Mutations in a minibinder against a phage gp6-like head-tail connector protein

The site on this phage gp6-like head-tail connector protein posed a problem of mixed chemistry. Its largely helical surface placed aromatic and aliphatic side chains close to charged ones, so a partner had to cover nonpolar groups while accommodating charges that are costly to remove from water. The binder was an 89-residue minibinder that met the site with two helices.

Target sequence: MRLVTPATEEPVTVVAARRWARVDEGELDENVALCIQAAREKAEHTTGRRFITQTWAIAVKAGQRVVLHDLMPVQSVTLGGEAVDIEEGLPAEVVVPADGELRVTCGYGNAATVPAGIKMWIMQRLGYYLENRQALLHAMGSGQQLEPPRDFVDGLLDPYLIPRC

Starting binder sequence: SILQIMIELFFRLVEEIDKEPNVKIADKRMQLAHEIFKDFKAIMEKGGPELKKDLRELIKKIEDVLPDFSKDDQKILFEVIDELEKLIQ

In silico complex, binder last:
């Protein structure tokens, strides 16, 4: 699956993140932005969702059933510029009518429309990442994940989890 | 759930504080908001027979710091107090 139109912002700003996490004045904005990106990517992976509006492309064959996990909430699906029927669900599904490239537009919209629970989870997780930035950079470079101990706020994503049967 | 409502209220408070153009005032308010959230988190993680007592103490702490907040911030903090009182019932 290939990214066609990327998200143009993050769910939370660097300014809000710095203030909430009480980041040292000397900490670079680019380092805070990296931690926001890491927290957002973790939340998207955990929930099976994309937060800010974006479009992905999937190579498909006629009769193929595409399960839109990791592309929820779905806004639209097209094939060759024509709308494709979406089977409602968590996750949504599409039965592909022809060979081609399926275009899936997904997300909640802009930062203002992302649910507050998701934004607060990102704010909490980025504090952990900022305190452990060297470990985070090492994990990202090696394909490993950096996980804090589970705590009270990890339940913030629960309403947004897409069930996996 | 009441927990989800509380988290949404805290994030609304964060957004409202960020509207303050004076950096020193915004930073102080954010520090207070963070301390309130931290105390709430600790109370809920602890739970137990002292839950209602601890929540009443948190409400008093919030009331004591209300004058440090703007009127718009205070509206949100009153909603926080209302939700905490529901947990005490």
């Amino acid at each position: 699956m290939r990214l066609v139109t990327p998200a143009t912002e993050e769910p939370v700003t660097v300014v809000a993140a710095r203030r909430w996490a009480r980041v040292d004045e000397g900490e670079l904005d680019e380092n805070v932005a990296l931690c926001i990106q890491a927290a957002r990517e973790k939340a998207e992976h955990t929930t099976g969702r994309r937060f800010i509006t974006q479009t992905w492309a999937i190579a498909v064959k006629a009769g193929q059933r595409v399960v839109l996990h990791d592309l929820m909430p779905v806004q639209s699906v097209t094939l060759g510029g024509e709308a494709v029927d979406i089977e409602e669900g968590l996750p949504a599904e599409v039965v592909v009518p022809a060979d081609g490239e399926l275009r899936v537009t997904c997300g909640y919209g802009n930062a203002a429309t992302v649910p507050a629970g998701i934004k607060m989870w990102i704010m909490q997780r980025l504090g952990y990442y900022l305190e452990n930035r060297q470990a985070l950079l090492h994990a990202m470079g090696s394909g490993q994940q950096l996980e804090p101990p589970r705590d009270f706020v990890d339940g913030l994503l629960d309403p947004y989890l897409i069930p996996r049967c | 759930s009441i927990l989800q409502i509380m988290i949404e209220l805290f994030f609304r408070l964060v957004e409202e504080i960020d509207k303050e153009p004076n950096v020193k005032i915004a930073d102080k308010r954010m520090q207070l908001a963070h301390e309130i959230f931290k105390d709430f988190k600790a109370i809920m993680e602890k739970g137990g027979p002292e839950l209602k007592k601890d929540l009443r103490e948190l409400i008093k702490k919030i009331e004591d710091v209300l004058p440090d907040f703007s009127k718009d911030d205070q509206k949100i903090l009153f909603e926080v107090i209302d939700e905490l009182e529901k947990l005490i019932q």

Every structure and outcome here was computed, and none was confirmed by experiment. Each variant was made from the running best, initially the starting design, and compared with it. All mutations were in the binder.

1. M30R decreased predicted affinity. In helix 2, the methionine had lain against target R19 and W20, whereas the arginine variant could not be placed reliably. A flexible nonpolar side chain suits an indole ring and the aliphatic stem of an arginine, so putting a positive charge beside target R19 was probably unfavorable. The starting design remained the running best.

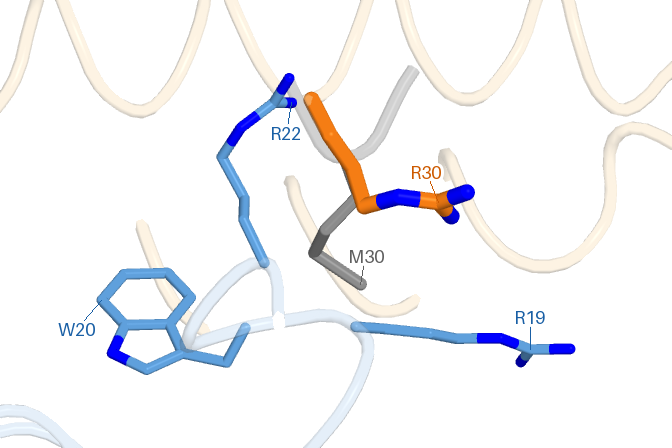
M30R is shown with the old side chain in gray, the new one in orange, and target R19, W20 and R22 in blue. Dashes in these pictures mark polar contacts in a single prediction; the text follows the consensus of the predictions, so the two can differ.

2. With E8L, predicted binding was reduced, and the mutation was dropped. The helix 1 glutamate had rested on target A116. Leucine might seem a natural partner for alanine, but the variant gave no dependable binding geometry, and the original contact did not explain the loss.

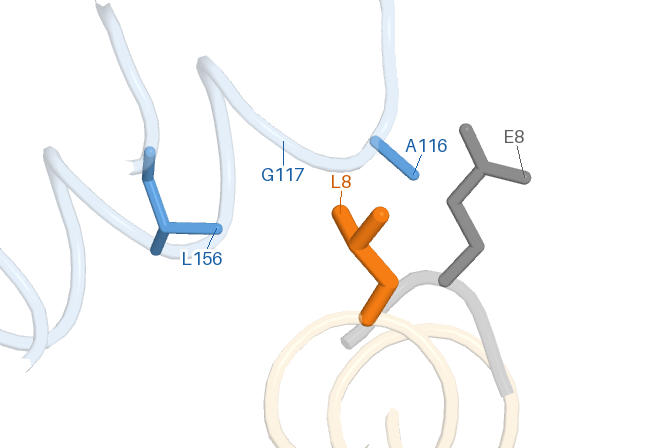
E8L is shown with target A116, G117 and L156.

3. The charge reversal D18K lowered predicted affinity and was not kept. The aspartate, in helix 1, had formed a salt bridge with target R19. The lysine's position was uncertain, but exchanging an attraction for a likely repulsion offered a reasonable explanation.

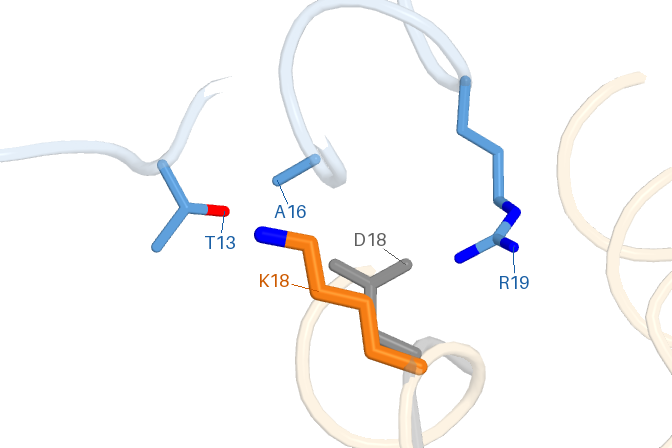
D18K is laid onto the earlier design's pose, with target T13, A16 and R19.

4. At the same position, D18F also reduced predicted binding, so the aspartate stayed. Phenylalanine could not reproduce the salt bridge to target R19. Aromatic rings can stack against arginine, but no trustworthy arrangement emerged to support that here, and the loss of a polar partner may have been the cost.

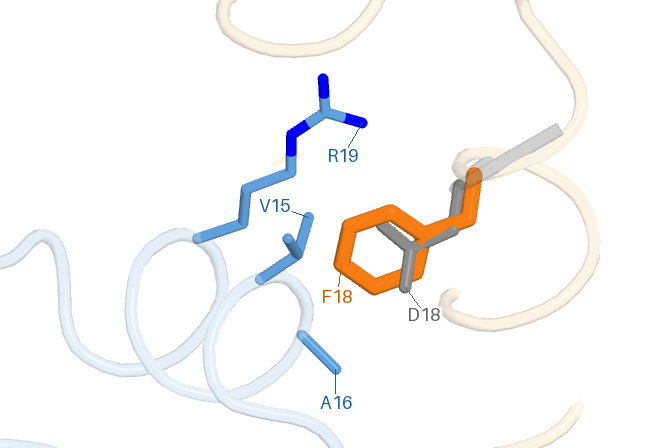
D18F appears alongside target V15, A16 and R19.

5. E15W decreased predicted affinity and was set aside. This helix 1 glutamate had paired with the charge of target K119, and with tryptophan the binder's placement became unreliable. Either the missing charge or the bulk of the indole could have been responsible.

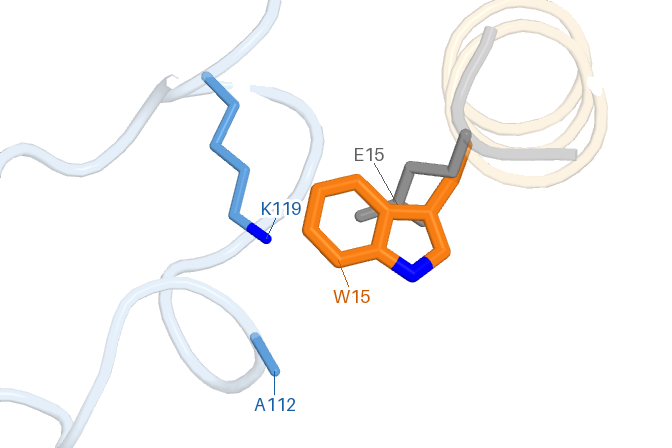
E15W is shown with target A112 and K119.

6. For A26L/D27E, predicted binding was reduced, and neither mutation was retained. Both helix 2 positions had addressed target R19, the alanine through packing and the aspartate through a salt bridge. Larger side chains may have crowded the arginine even with the charge preserved, but the modelled complex was too uncertain to tell, and neither mutation was tested alone.

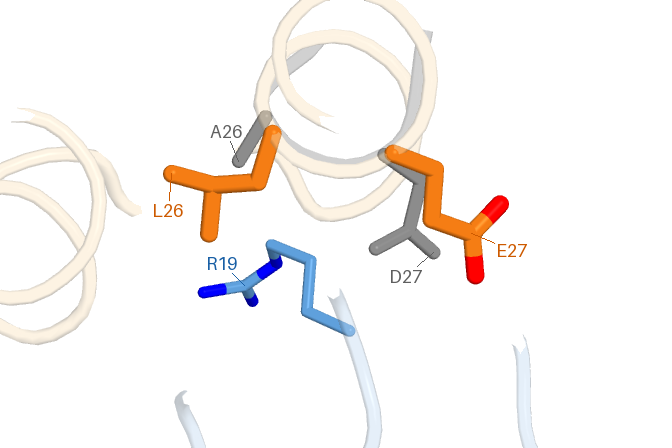
A26L/D27E is overlaid on the earlier design's pose, with target R19.

7. V14N/E15Q lowered predicted affinity, leaving the running best as it was. In helix 1, the valine had contacted target W20 and the glutamate had formed an ion pair with target K119. The new amides could not be located with confidence. Greater polarity beside the tryptophan, the lost charge or asparagine's poor fit to a helix might each have contributed.

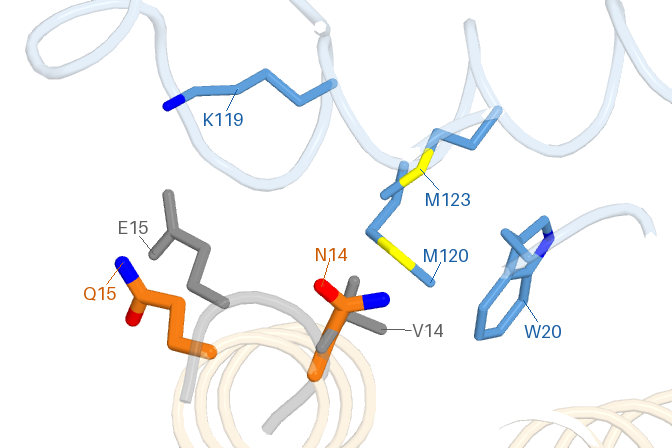
V14N/E15Q is shown with target W20, K119, M120 and M123.

8. M44F left predicted binding essentially unchanged. Phenylalanine in helix 2 lay against target F152 as methionine had, while elsewhere binder F11 lost its contact with target A116. The position seemed to accept either nonpolar side chain, with no net reward for pairing two aromatic rings. Methionine was retained.

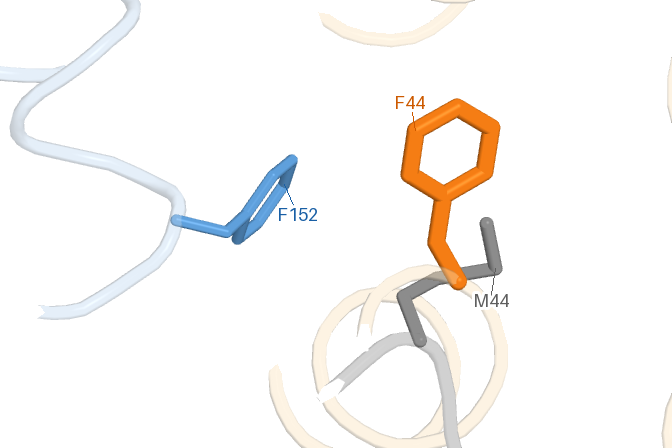
M44F appears beside target F152.

9. With F10Y/K41T, predicted affinity decreased, and the pair was discarded. Binder F10 in helix 1 had only grazed target M120, whereas binder K41 in helix 2 had stretched along target D151, F152 and V153 and formed a salt bridge with the aspartate. Threonine has neither that reach nor that charge, which made it the likelier cause, but the variant lacked a reliable structure and the tyrosine could not be excluded.

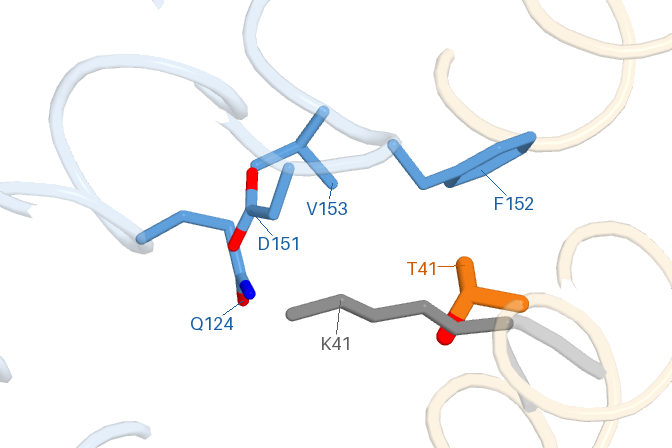
K41T is laid onto the earlier design's pose, with target Q124, D151, F152 and V153.

10. D18Y reduced predicted binding and was not carried forward. The salt bridge to target R19 was given up, and no convincing docking arrangement took its place. Since tyrosine fared as phenylalanine had despite its hydroxyl, a bulky ring seemed a poor way to present a polar group at this position.

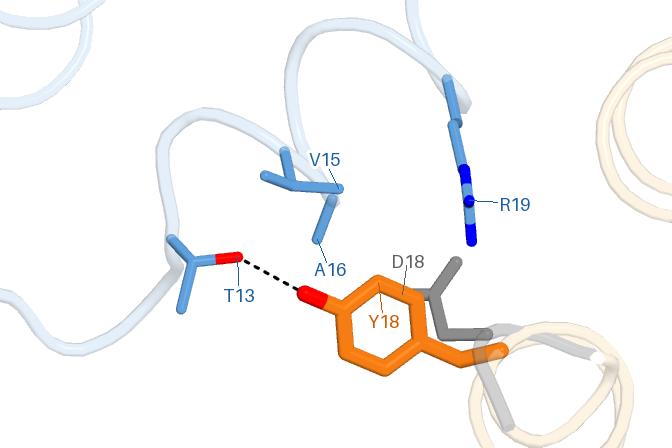
D18Y is shown with target T13, V15, A16 and R19.

11. V23E/K38D greatly increased predicted affinity and became the running best. Neither helix 2 position had made a consistent target contact before. The new glutamate formed a salt bridge with target R19, while the new aspartate still had no regular partner. Elsewhere, binder F11 gained contact with target V12, and binder F37 with target M120. The added ion pair was an appealing explanation, but both mutations made the binder more negative, and their contributions could not be separated.

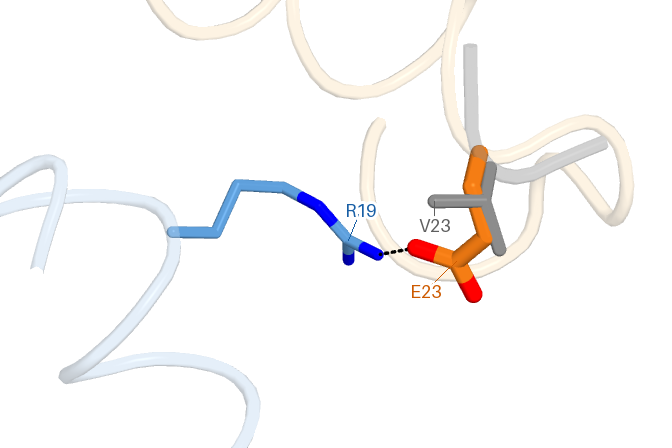
V23E is shown with target R19.

12. On this new background, H34Y sharply reduced predicted binding and was rejected. The helix 2 histidine had both packed against target W20 and hydrogen-bonded to its backbone. Tyrosine kept the packing but lost the bond, and contacts of binder A26 with target R19 and of binder F37 with target M120 also disappeared. Its hydroxyl probably lay too far out to serve the same backbone group, and the larger ring may have displaced the helix.

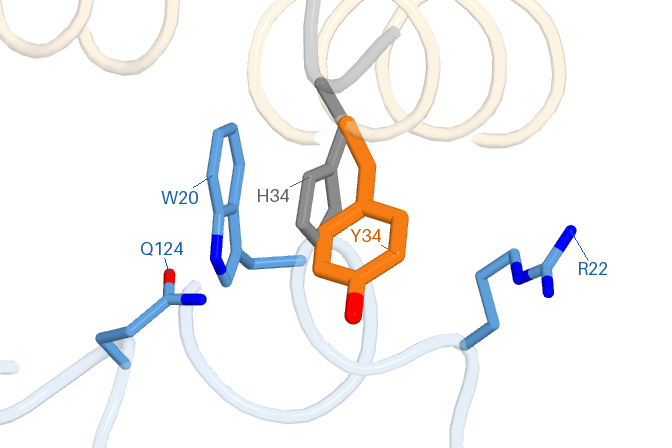
H34Y appears with target W20, R22 and Q124.

13. After F11W/H34Q, predicted affinity was about the same, so the running best stood. In helix 1, tryptophan kept phenylalanine's contacts with target V12, K119 and M120 and also reached target A116 and M123. Glutamine preserved histidine's packing and backbone hydrogen bond at target W20 and added a bond to target R22. However, binder E15 lost its salt bridge to target K119, and binder M44 its contact with target F152. Gains and losses may have cancelled, and the result was consistent with the backbone bond mattering more than the histidine ring.

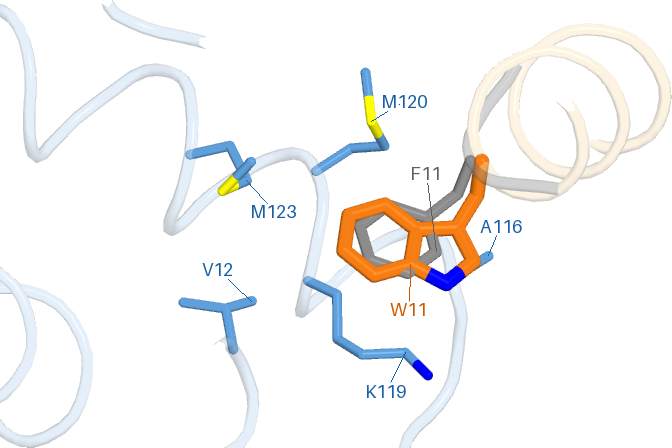
F11W is shown with target V12, A116, K119, M120 and M123.

14. K41P caused a large decrease in predicted affinity and was dropped. In the running best, the lysine had lain against target F152 and V153, and the proline variant could not be positioned with any assurance. Proline lacks both the long side chain and the backbone amide hydrogen that a helix uses, so it probably removed packing and distorted helix 2 as well.

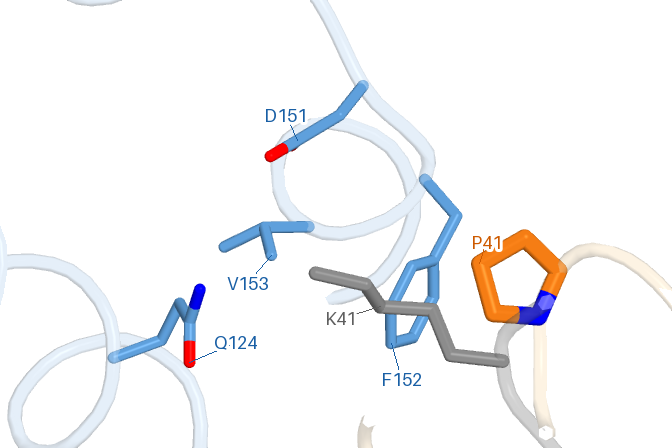
K41P is shown with target Q124, D151, F152 and V153.

15. With D18Q, predicted binding was improved, and the mutation joined V23E/K38D in the running best. The aspartate had touched target A16 and formed a salt bridge with target R19. Glutamine kept the alanine contact and both packed against the arginine and hydrogen-bonded to it. Unlike lysine or the aromatic rings, it offered a flexible, uncharged hydrogen-bond acceptor. A charge here may have been dispensable with binder E23 and D27 already engaging the arginine, although the earlier substitutions had been tested without that glutamate.

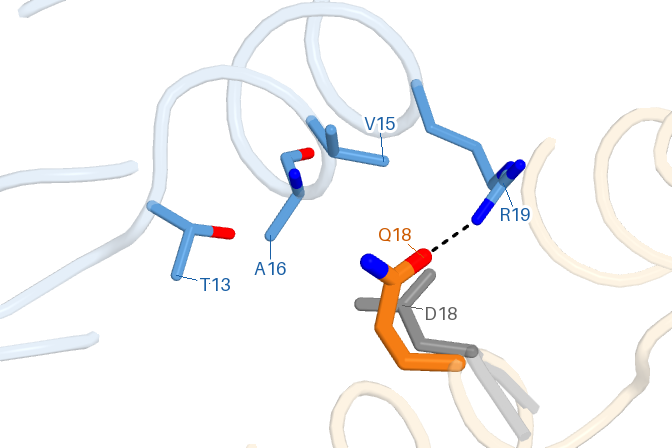
D18Q appears alongside target T13, V15, A16 and R19.

16. I7A increased predicted affinity by a wide margin and was carried forward. Alanine in helix 1 still contacted target M120 and L156, as isoleucine had. Nearby, binder L3 gained packing against target G155 and L156, and binder Q4 gained a hydrogen bond to the backbone of target L156. Binder F11 lost a contact with target A116, and binder E15 its ion pair with target K119. The smaller side chain plausibly let the beginning of the helix settle closer, outweighing those losses.

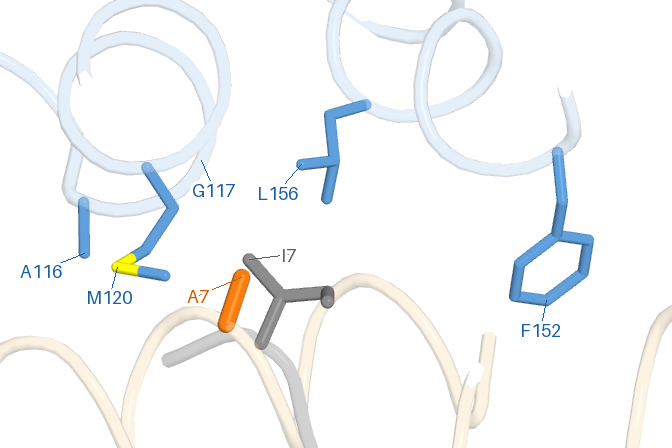
I7A is shown with target A116, G117, M120, F152 and L156.

17. Q31H made no appreciable difference to predicted binding, and glutamine was kept. Both side chains rested against target R22 from helix 2, although in the variant binder K41 no longer packed against target D151. This contact with a target loop apparently had little preference between the two polar residues.

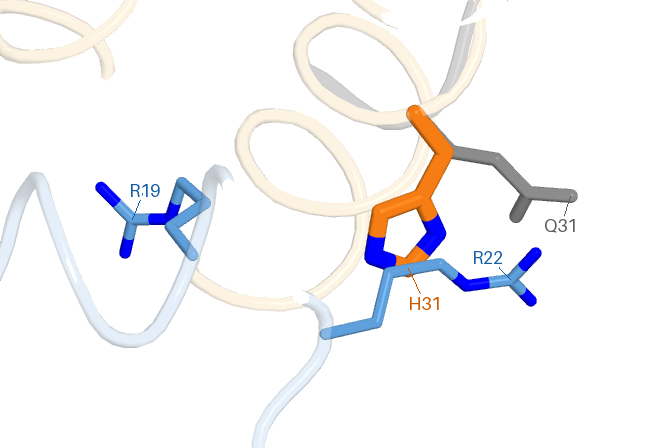
Q31H is shown with target R19 and R22.

The best design overall carried I7A/D18Q/V23E/K38D. Its predicted binding was greatly improved over the start, and its interface was modelled with confidence.

Final binder sequence: SILQIMAELFFRLVEEIQKEPNEKIADKRMQLAHEIFDDFKAIMEKGGPELKKDLRELIKKIEDVLPDFSKDDQKILFEVIDELEKLIQ

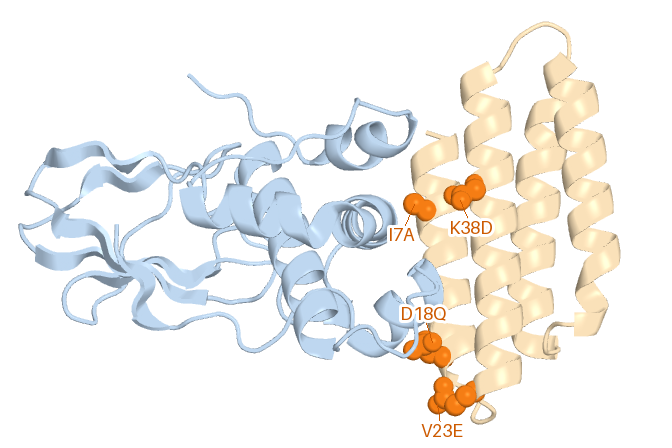
The whole final complex is shown with the target in pale blue, the binder in pale orange, and side chains that differ from the start as orange spheres.

Taken together, the predictions favored a closely fitted nonpolar face with well-placed polar partners around it. On binder helix 1, L3, A7, F10 and F11 covered the region around target M120 and L156, with alanine much preferred to isoleucine at position 7. Binder V14, M30 and F37 packed around target W20, while the long K41 and either methionine or phenylalanine at binder position 44 met target F152. Several of these residues, including binder L3 and F37, were never mutated, so their roles rested on modelled contacts alone.

Around target R19, the favored arrangement was a pair of acids at binder positions 23 and 27 with glutamine at 18. Binder position 34 appeared to need a side chain able to hydrogen-bond to the backbone of target W20, as histidine and glutamine did. In the final model, binder K41 also paired with target D151, and binder D38 hydrogen-bonded to target Q124, though the separate value of these bonds was unknown. The predictions disfavored positive charge at binder positions 18 and 30, the bulky aromatics tried at 15, 18 and 34, leucine at 8 and proline at 41. Added hydrophobic bulk brought no predicted gain in these variants, which suggested that fit and polar geometry mattered more to this target than side-chain size.